The target is a GNAT family N-acetyltransferase from Actinomycetes. Its binding site is an extended surface that combines an exposed β-strand, a patch of aromatic and aliphatic side chains, and a region where tyrosines lie among charged residues. We compare a ranked series of variants of a 68-residue minibinder against this site. All structures and outcomes here are computed predictions, and none has been tested experimentally.

Target sequence: MPSPRGDFGATVVEVELSRDYDPAAARLPGMALGTRRLVGPCGETVAGWYAAGARHARLAHPVDLCADADARAARSLLLVRELTARGIAVDWTARCRDGCHGGDLFTHLCPPSRLDGDATGTVAARWRAAFFLGRCVYRRGPGFVEVRDRRSGALEVVTIDEPGHLAAIAPLAEGVAATAVPADVRRDLVGAHLVAEQAGHLWWLPTRAHRWPFPALIV

Starting binder sequence: GIRRERYSLDDDSELGIQYRTQRAAHSIILSLIPIKRIIYESGNEKLYKIAKQIRQIIDEIIEEYLGM

Structure prediction before any mutation:
Amino acid sequence: MPSPRGDFGATVVEVELSRDYDPAAARLPGMALGTRRLVGPCGETVAGWYAAGARHARLAHPVDLCADADARAARSLLLVRELTARGIAVDWTARCRDGCHGGDLFTHLCPPSRLDGDATGTVAARWRAAFFLGRCVYRRGPGFVEVRDRRSGALEVVTIDEPGHLAAIAPLAEGVAATAVPADVRRDLVGAHLVAEQAGHLWWLPTRAHRWPFPALIV
Amino acid sequence: GIRRERYSLDDDSELGIQYRTQRAAHSIILSLIPIKRIIYESGNEKLYKIAKQIRQIIDEIIEEYLGM
């Protein structure tokens, strides 16, 4: 078994799951799903939780939003992205310091219940006001990825169809060492606000959709 | 590289109207959650079937809205 040192994907994140969007329903028989651990691939793990009936998740540990946070904080952000992608209600505490709250980068993720370090409450309030399901989404098509991003107050559509850029997305979705991403790919994706860096790893920000919603709801 | 295109969400544009409609629909979905809590806390078992139906409606709307 490989050493867990330096293995970002082996970092454990704990979450309490239940079958109803309202966690108070967990007191009813059969509604609590118990404490689960995120170990290994985040996307597949969360898909399994949804299929088993998970509709609410509470993260066990506060999440530091700053780039110098540890691997658990970084993995927790991947978890929030995957939970958000499926409309699972998320109860989590985040922490920030001066300037490290990410600005608009994270406003497509389910807002934290509490944001420590937000002395005026302004960052949390803006995040809650801005957030809606599907605020920054992507879909894979044949030979391309399309991102529809509304975080800036406009709709930005980003099309990625070069093989090197496409090949980076799956590793980025699980978090990949920043030094392992080709410089031109990193520059383009960072410049388009599609990746963030935590714990020396770059990670993909948009939430996945498997098809576009109804034509009447153009996102 | 990558290709980037930017579209306005002006109040009067079709995209702006759809954007605000989408935000309103999300708020409506979130409003349904506490209704289920009230039903369960009432202890009125005649209403428990309705709470289950509301949860199923929320599931269906979210799955369609998110393209699941």

In the starting model, the binder's N-terminal strand pairs with the target strand running from Leu155 to Thr159. The binder's first helix passes target Phe131, Phe132 and Leu133 and reaches the target loop containing Asp20, Tyr21 and Asp22. Its second helix lies against target Tyr21, Tyr50 and Arg86. Each trial makes one change to the parent sequence, meaning the best design so far, and only an improvement replaces that parent.

For binding to the target, R3H is predicted to be inconsequential. In the binder's strand, Arg3 rests against target Thr159 and forms a salt bridge with target Asp161. Histidine gives up both side-chain contacts but keeps the backbone hydrogen bond to Thr159, which suggests that strand pairing matters more here than charge. The parent keeps Arg3.

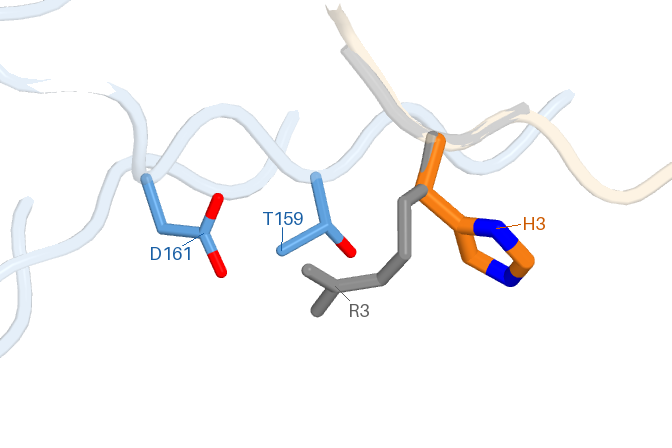
R3H beside target Thr159 and Asp161, with the old side chain in gray, the new one in orange and target residues in blue. The close-ups each come from a single predicted structure, whose polar contacts are dashed; the text follows the consensus of the predictions, so the two can differ.

R23F appears inconsequential for predicted binding. Arg23, in the binder's first helix, touches target Phe132 and hydrogen-bonds to the backbone of target Ala129, but it also sits near the like charge of target Arg135. Phenylalanine keeps the Phe132 contact while removing both the bond and the possible repulsion, effects that may cancel. The change is not kept.

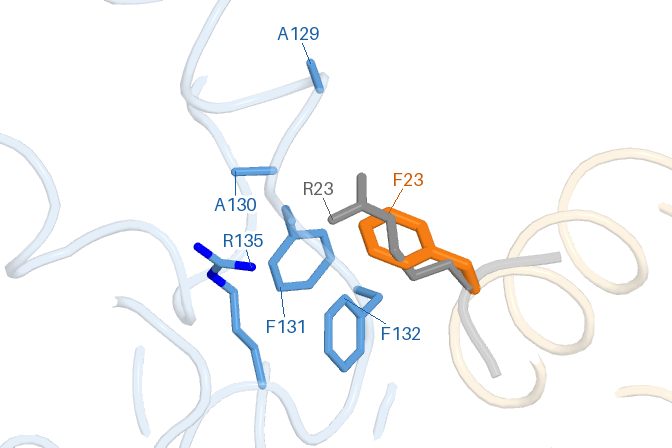
R23F with target Ala129, Ala130, Phe131, Phe132 and Arg135.

If the binder undergoes D59V, its complex with the target is expected to form far less readily. Asp59, in the second helix, makes a hydrogen bond to target Tyr21 and a salt bridge to target Arg55. Valine can make neither and only grazes target Ala216 and Leu217. The binder shifts, and its Ile58 loses contact with Tyr21, so the aspartate probably helps to position this helix.

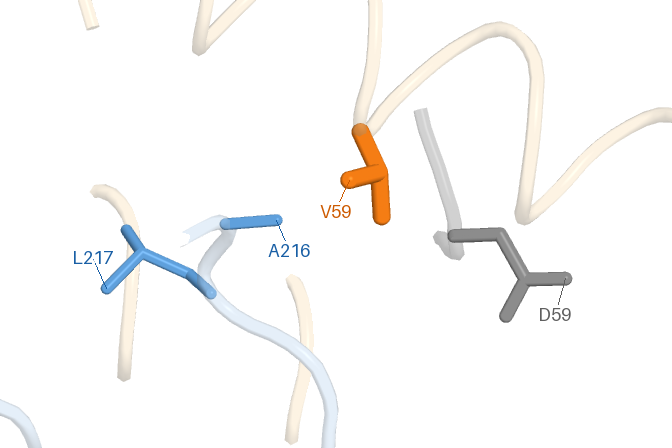
D59V with target Ala216 and Leu217, the parent overlaid on the variant.

For binding to the target, D59I is predicted to be very harmful. Isoleucine finds no stable partner in place of the aspartate's polar bonds. The binder again moves, taking its Ile58 and Ile62 off target Tyr21 and breaking the hydrogen bond from its Glu63 to target Tyr50. A larger aliphatic group seems no substitute for the carboxylate.

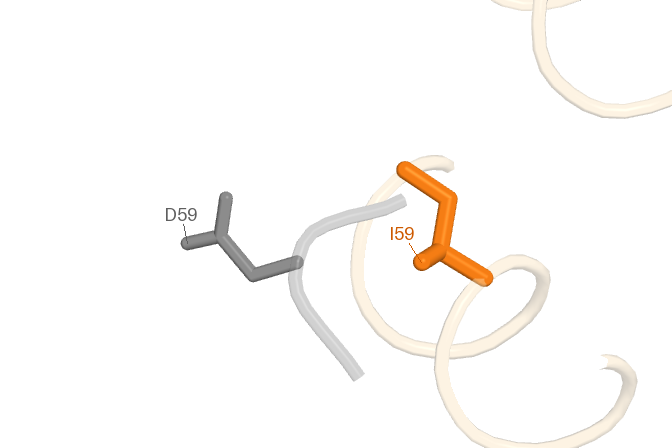
D59I, the parent overlaid on the variant, with no target residue near enough to draw.

D59F appears strongly detrimental to modelled binding. The ring does reach target Tyr21, but it offers no charge or ordinary hydrogen bond, and the displaced binder loses the same Ile58, Ile62 and Glu63 interactions. Simply touching Tyr21 is apparently not enough, and Asp59 stays in the parent sequence.

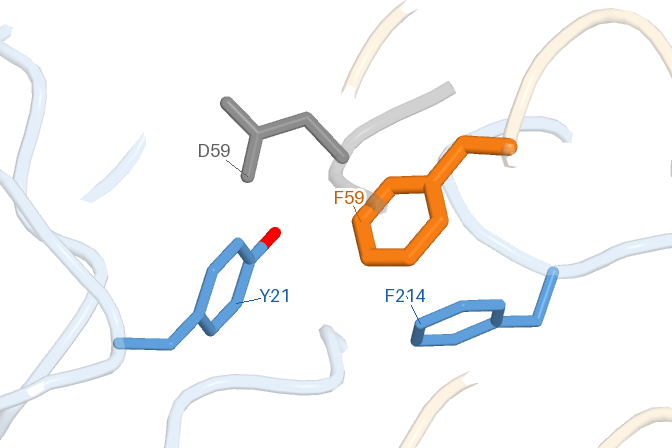
D59F with target Tyr21 and Phe214, the parent overlaid on the variant.

If the binder undergoes R3W, the complex is predicted to form about as readily. Like histidine, tryptophan keeps the backbone bond to target Thr159 while losing the side-chain contacts with Thr159 and Asp161. Three quite different residues thus fare alike, as we would expect where the main chain does the work. The parent is unchanged.

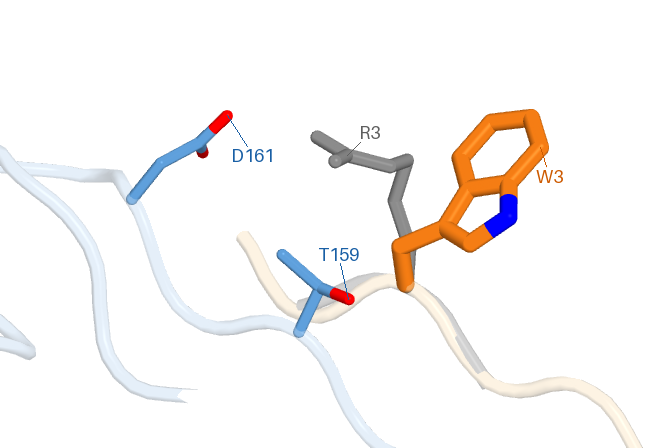
R3W with target Thr159 and Asp161.

For computed binding, Y7V makes little difference and is not carried forward. Valine, a good strand former, preserves the backbone bond from binder position 7 to target Leu155, as well as the packing against Leu155 and Val157. Some contacts rearrange elsewhere, but a small hydrophobic side chain seems sufficient here.

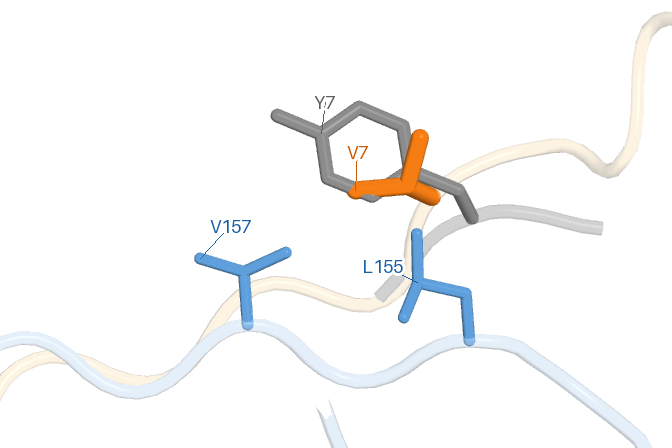
Y7V with target Leu155 and Val157.

K36E appears beneficial to predicted binding. Lys36, in the binder's first helix, forms a salt bridge with target Asp20, and glutamate replaces that attraction with two neighboring negative charges. The local contacts therefore do not explain the gain. It may come from adjustments nearby: binder Arg37 now touches target Ala25, and binder Arg55 hydrogen-bonds to the backbone of target Arg19, although it also approaches the target's own Arg55. K36E enters the parent sequence.

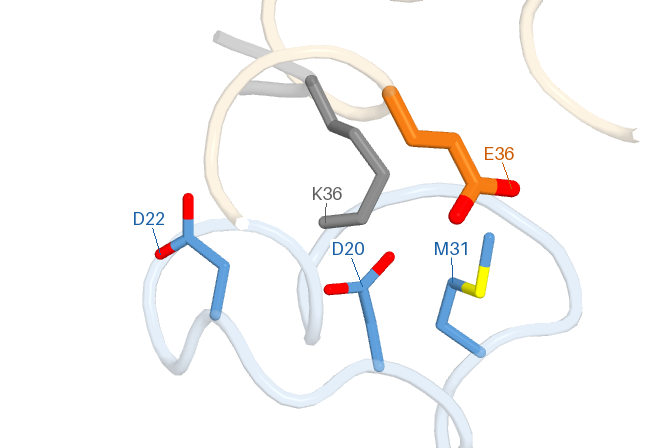
K36E with target Asp20, Asp22 and Met31.

If this parent undergoes R37H, the complex is expected to form far less readily. Arg37, in the first helix, lies along target Asp22, Ala24 and Ala25 and pairs its charge with Asp22. Histidine is shorter and mostly neutral, and it retains only the packing against Asp22 as the binder shifts. Reach and positive charge may both matter, so Arg37 is retained.

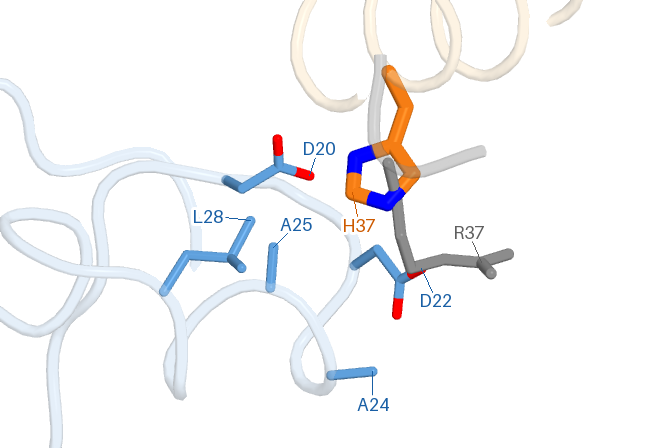
R37H with target Asp20, Asp22, Ala24, Ala25 and Leu28.

For binding to the target, Y19K is predicted to be severely harmful. Tyr19, in the binder's first helix, sits against target Phe132 and Arg150, both good partners for an aromatic ring. With lysine, the binder cannot be placed reliably, so there are no new contacts to interpret. Losing the ring while bringing a positive charge toward Arg150 is a plausible cause. The parent keeps Tyr19.

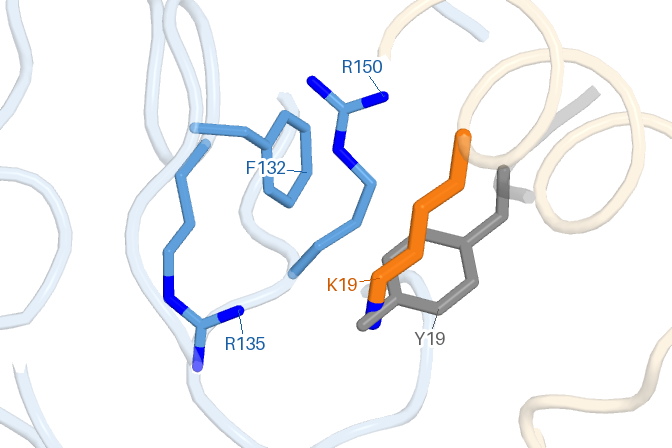
Y19K with target Phe132, Arg135 and Arg150, the variant overlaid on the parent.

L9F appears detrimental to modelled binding. Leu9, in the loop after the binder's strand, nestles against target Arg150, Ala154 and Leu155 in the current parent. Phenylalanine keeps the latter two contacts but exchanges Arg150 for Gly153. The larger, flatter side chain may fit this spot less well, and leucine stays.

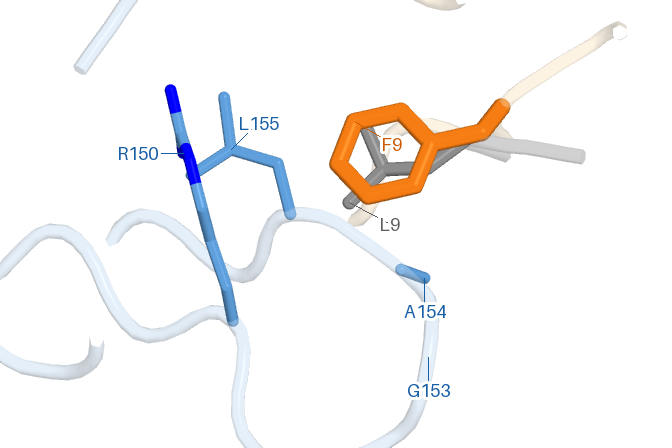
L9F with target Arg150, Gly153, Ala154 and Leu155.

With Q18L, the complex is predicted to form about as readily as before. Glutamine and leucine at this first-helix position both touch target Val219. The more hydrophobic side chain picks up no additional partner, which may be why it brings no advantage, and it is not adopted.

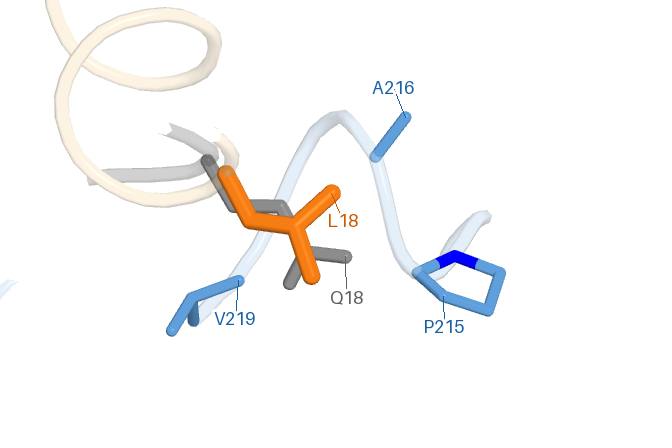
Q18L with target Pro215, Ala216 and Val219.

For binding to the target, D59A is computed to be very harmful. The bonds to target Tyr21 and Arg55 disappear, and the binder settles in a different position, with its Ala59 against target Phe214. Alanine is small and favors helices, so bulk or β-branching alone cannot account for the results at position 59. What all four replacements share is the loss of the carboxylate, which the parent retains.

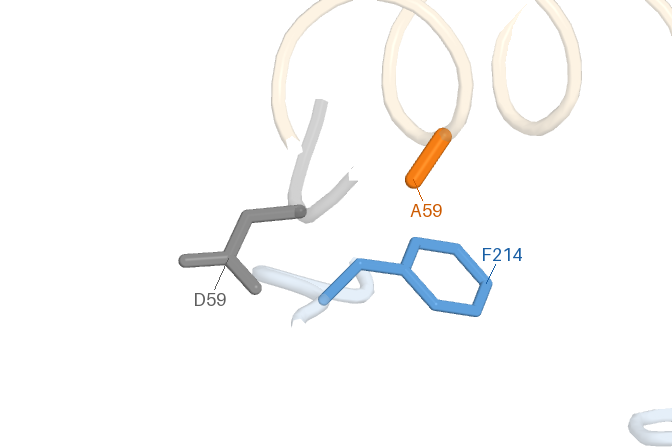
D59A with target Phe214, the parent overlaid on the variant.

L66F appears beneficial to predicted binding. At the end of the binder's second helix, Leu66 contacts target Arg86 and Leu133, whereas phenylalanine contacts only Leu133. Elsewhere, binder Leu15 meets target Leu155 and binder Tyr40 gains a hydrogen bond to target Asp20, while the losses include the salt bridge from binder Arg6 to target Glu156. The ring may seat the binder better overall, though its own contacts do not show how. L66F joins K36E in the parent sequence.

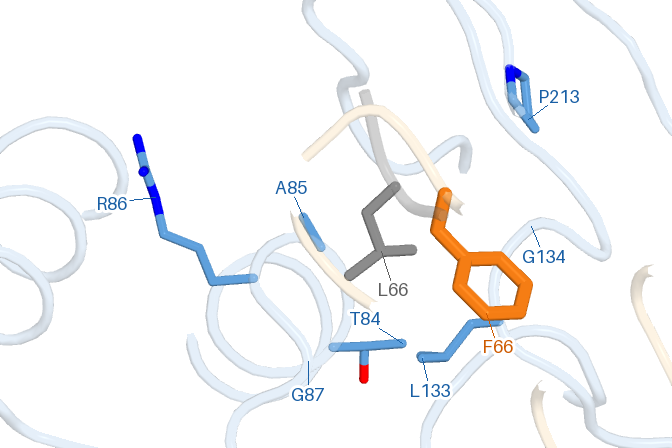
L66F with target Arg86, Gly87, Leu133 and Pro213 among the surrounding residues.

If the binder then undergoes F66Y, its complex is expected to form less readily. Tyrosine still touches target Leu133, but binder Tyr40 loses its contacts with target Asp20 and Ala25, even as binder Arg6 regains its salt bridge. The only chemical difference is a hydroxyl, which may be awkward to accommodate beside the nonpolar Leu133. Phe66 remains.

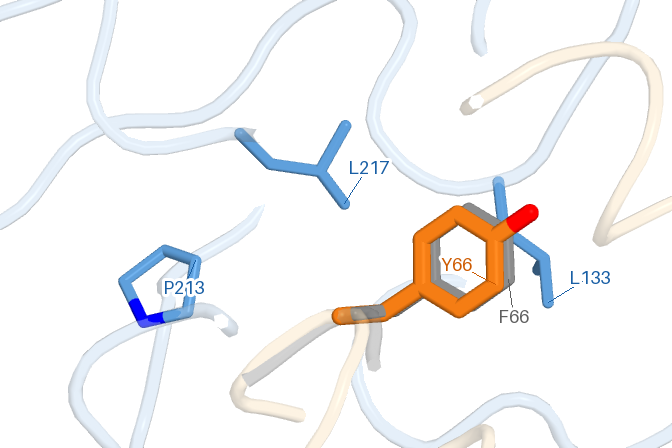
F66Y with target Leu133, Pro213 and Leu217.

For binding to the target, I58S is predicted to be highly harmful. Ile58, in the second helix, leans on target Tyr21. Serine still touches that ring, so the identity of the partner does not explain the loss. A small polar side chain probably buries less of the ring and may also support the binder's helices less well. The parent keeps Ile58.

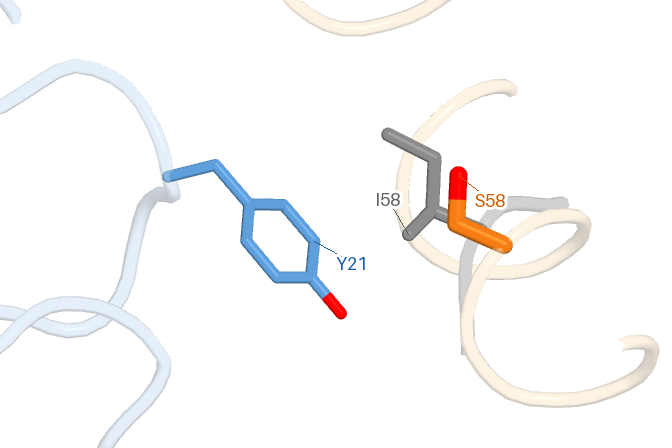
I58S with target Tyr21.

L30N appears inconsequential for computed binding. Neither leucine nor asparagine at this first-helix position makes lasting contact with the target. Other interactions come and go without a net effect, consistent with a position that contributes little to the interface. The change is not kept.

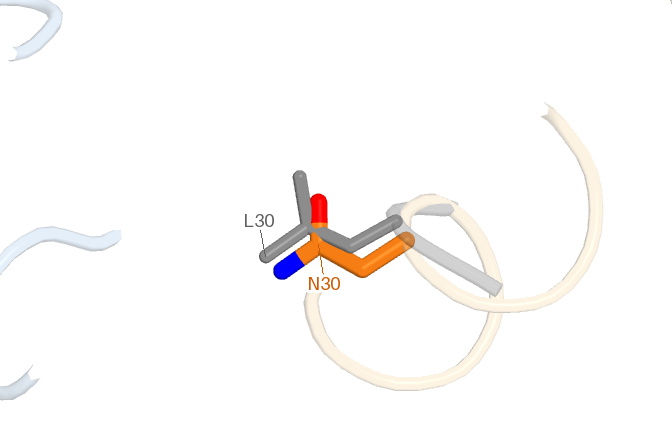
L30N, with no target residue near enough to draw.

If the binder undergoes I62K, its complex with the target is predicted to form more readily. Ile62, in the second helix, contacts target Tyr21 and Gly87. Lysine preserves both contacts, adds packing against target Tyr50, and hydrogen-bonds to both tyrosines and to the backbone of target Arg86. Its hydrocarbon stem can stand in for isoleucine while its amino group reaches polar partners. These gains seem to outweigh the nearby positive charge of target Arg55 and the loss of hydrogen bonds from binder Glu63 to target Tyr50 and from binder Gly67 to target His210. I62K is carried forward.

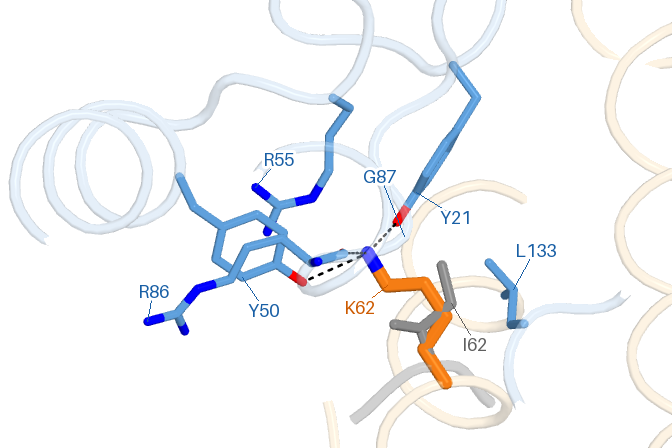
I62K with target Tyr21, Tyr50, Arg55, Arg86, Gly87 and Leu133.

The best design of the series combines K36E, L66F and I62K. Its predicted binding is far better than that of the starting sequence, and its interface is modelled with confidence.

Final binder sequence: GIRRERYSLDDDSELGIQYRTQRAAHSIILSLIPIERIIYESGNEKLYKIAKQIRQIIDEIKEEYFGM

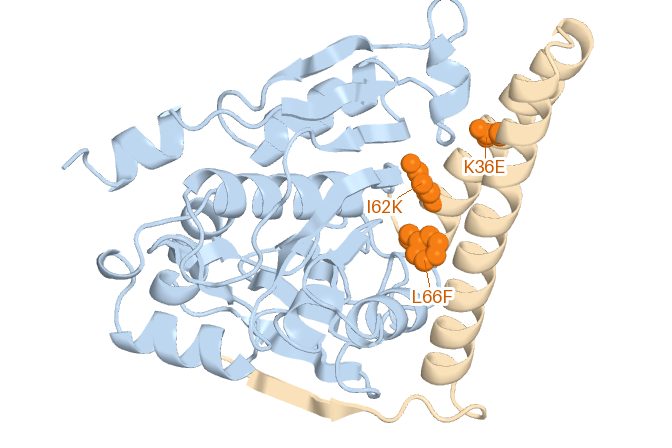
The whole final complex, with the target in pale blue, the binder in pale orange and side chains that differ from the start as orange spheres.

The predictions favor a binder that surrounds target Tyr21 with both nonpolar packing and well-placed polar groups. On the binder's second helix, that means a substantial hydrophobic side chain such as isoleucine at 58, aspartate at 59 to engage target Tyr21 and Arg55, and lysine at 62 to reach target Tyr21, Tyr50 and the Arg86 backbone. At 66, against target Leu133, phenylalanine is preferred to both leucine and tyrosine. On the first helix, the predictions favor tyrosine at 19 against target Phe132 and Arg150, arginine at 37 opposite target Asp22, and glutamate over lysine at 36, a preference that simple charge matching would miss.

The binder's strand keeps its backbone pairing through the changes tried at 3 and 7, and positions 18, 23 and 30 each tolerate the one alternative examined. What the predictions advise against is a nonpolar residue at 59, serine at 58, lysine at 19, histidine at 37 and, less severely, phenylalanine in place of leucine at 9 or a hydroxyl on the ring at 66.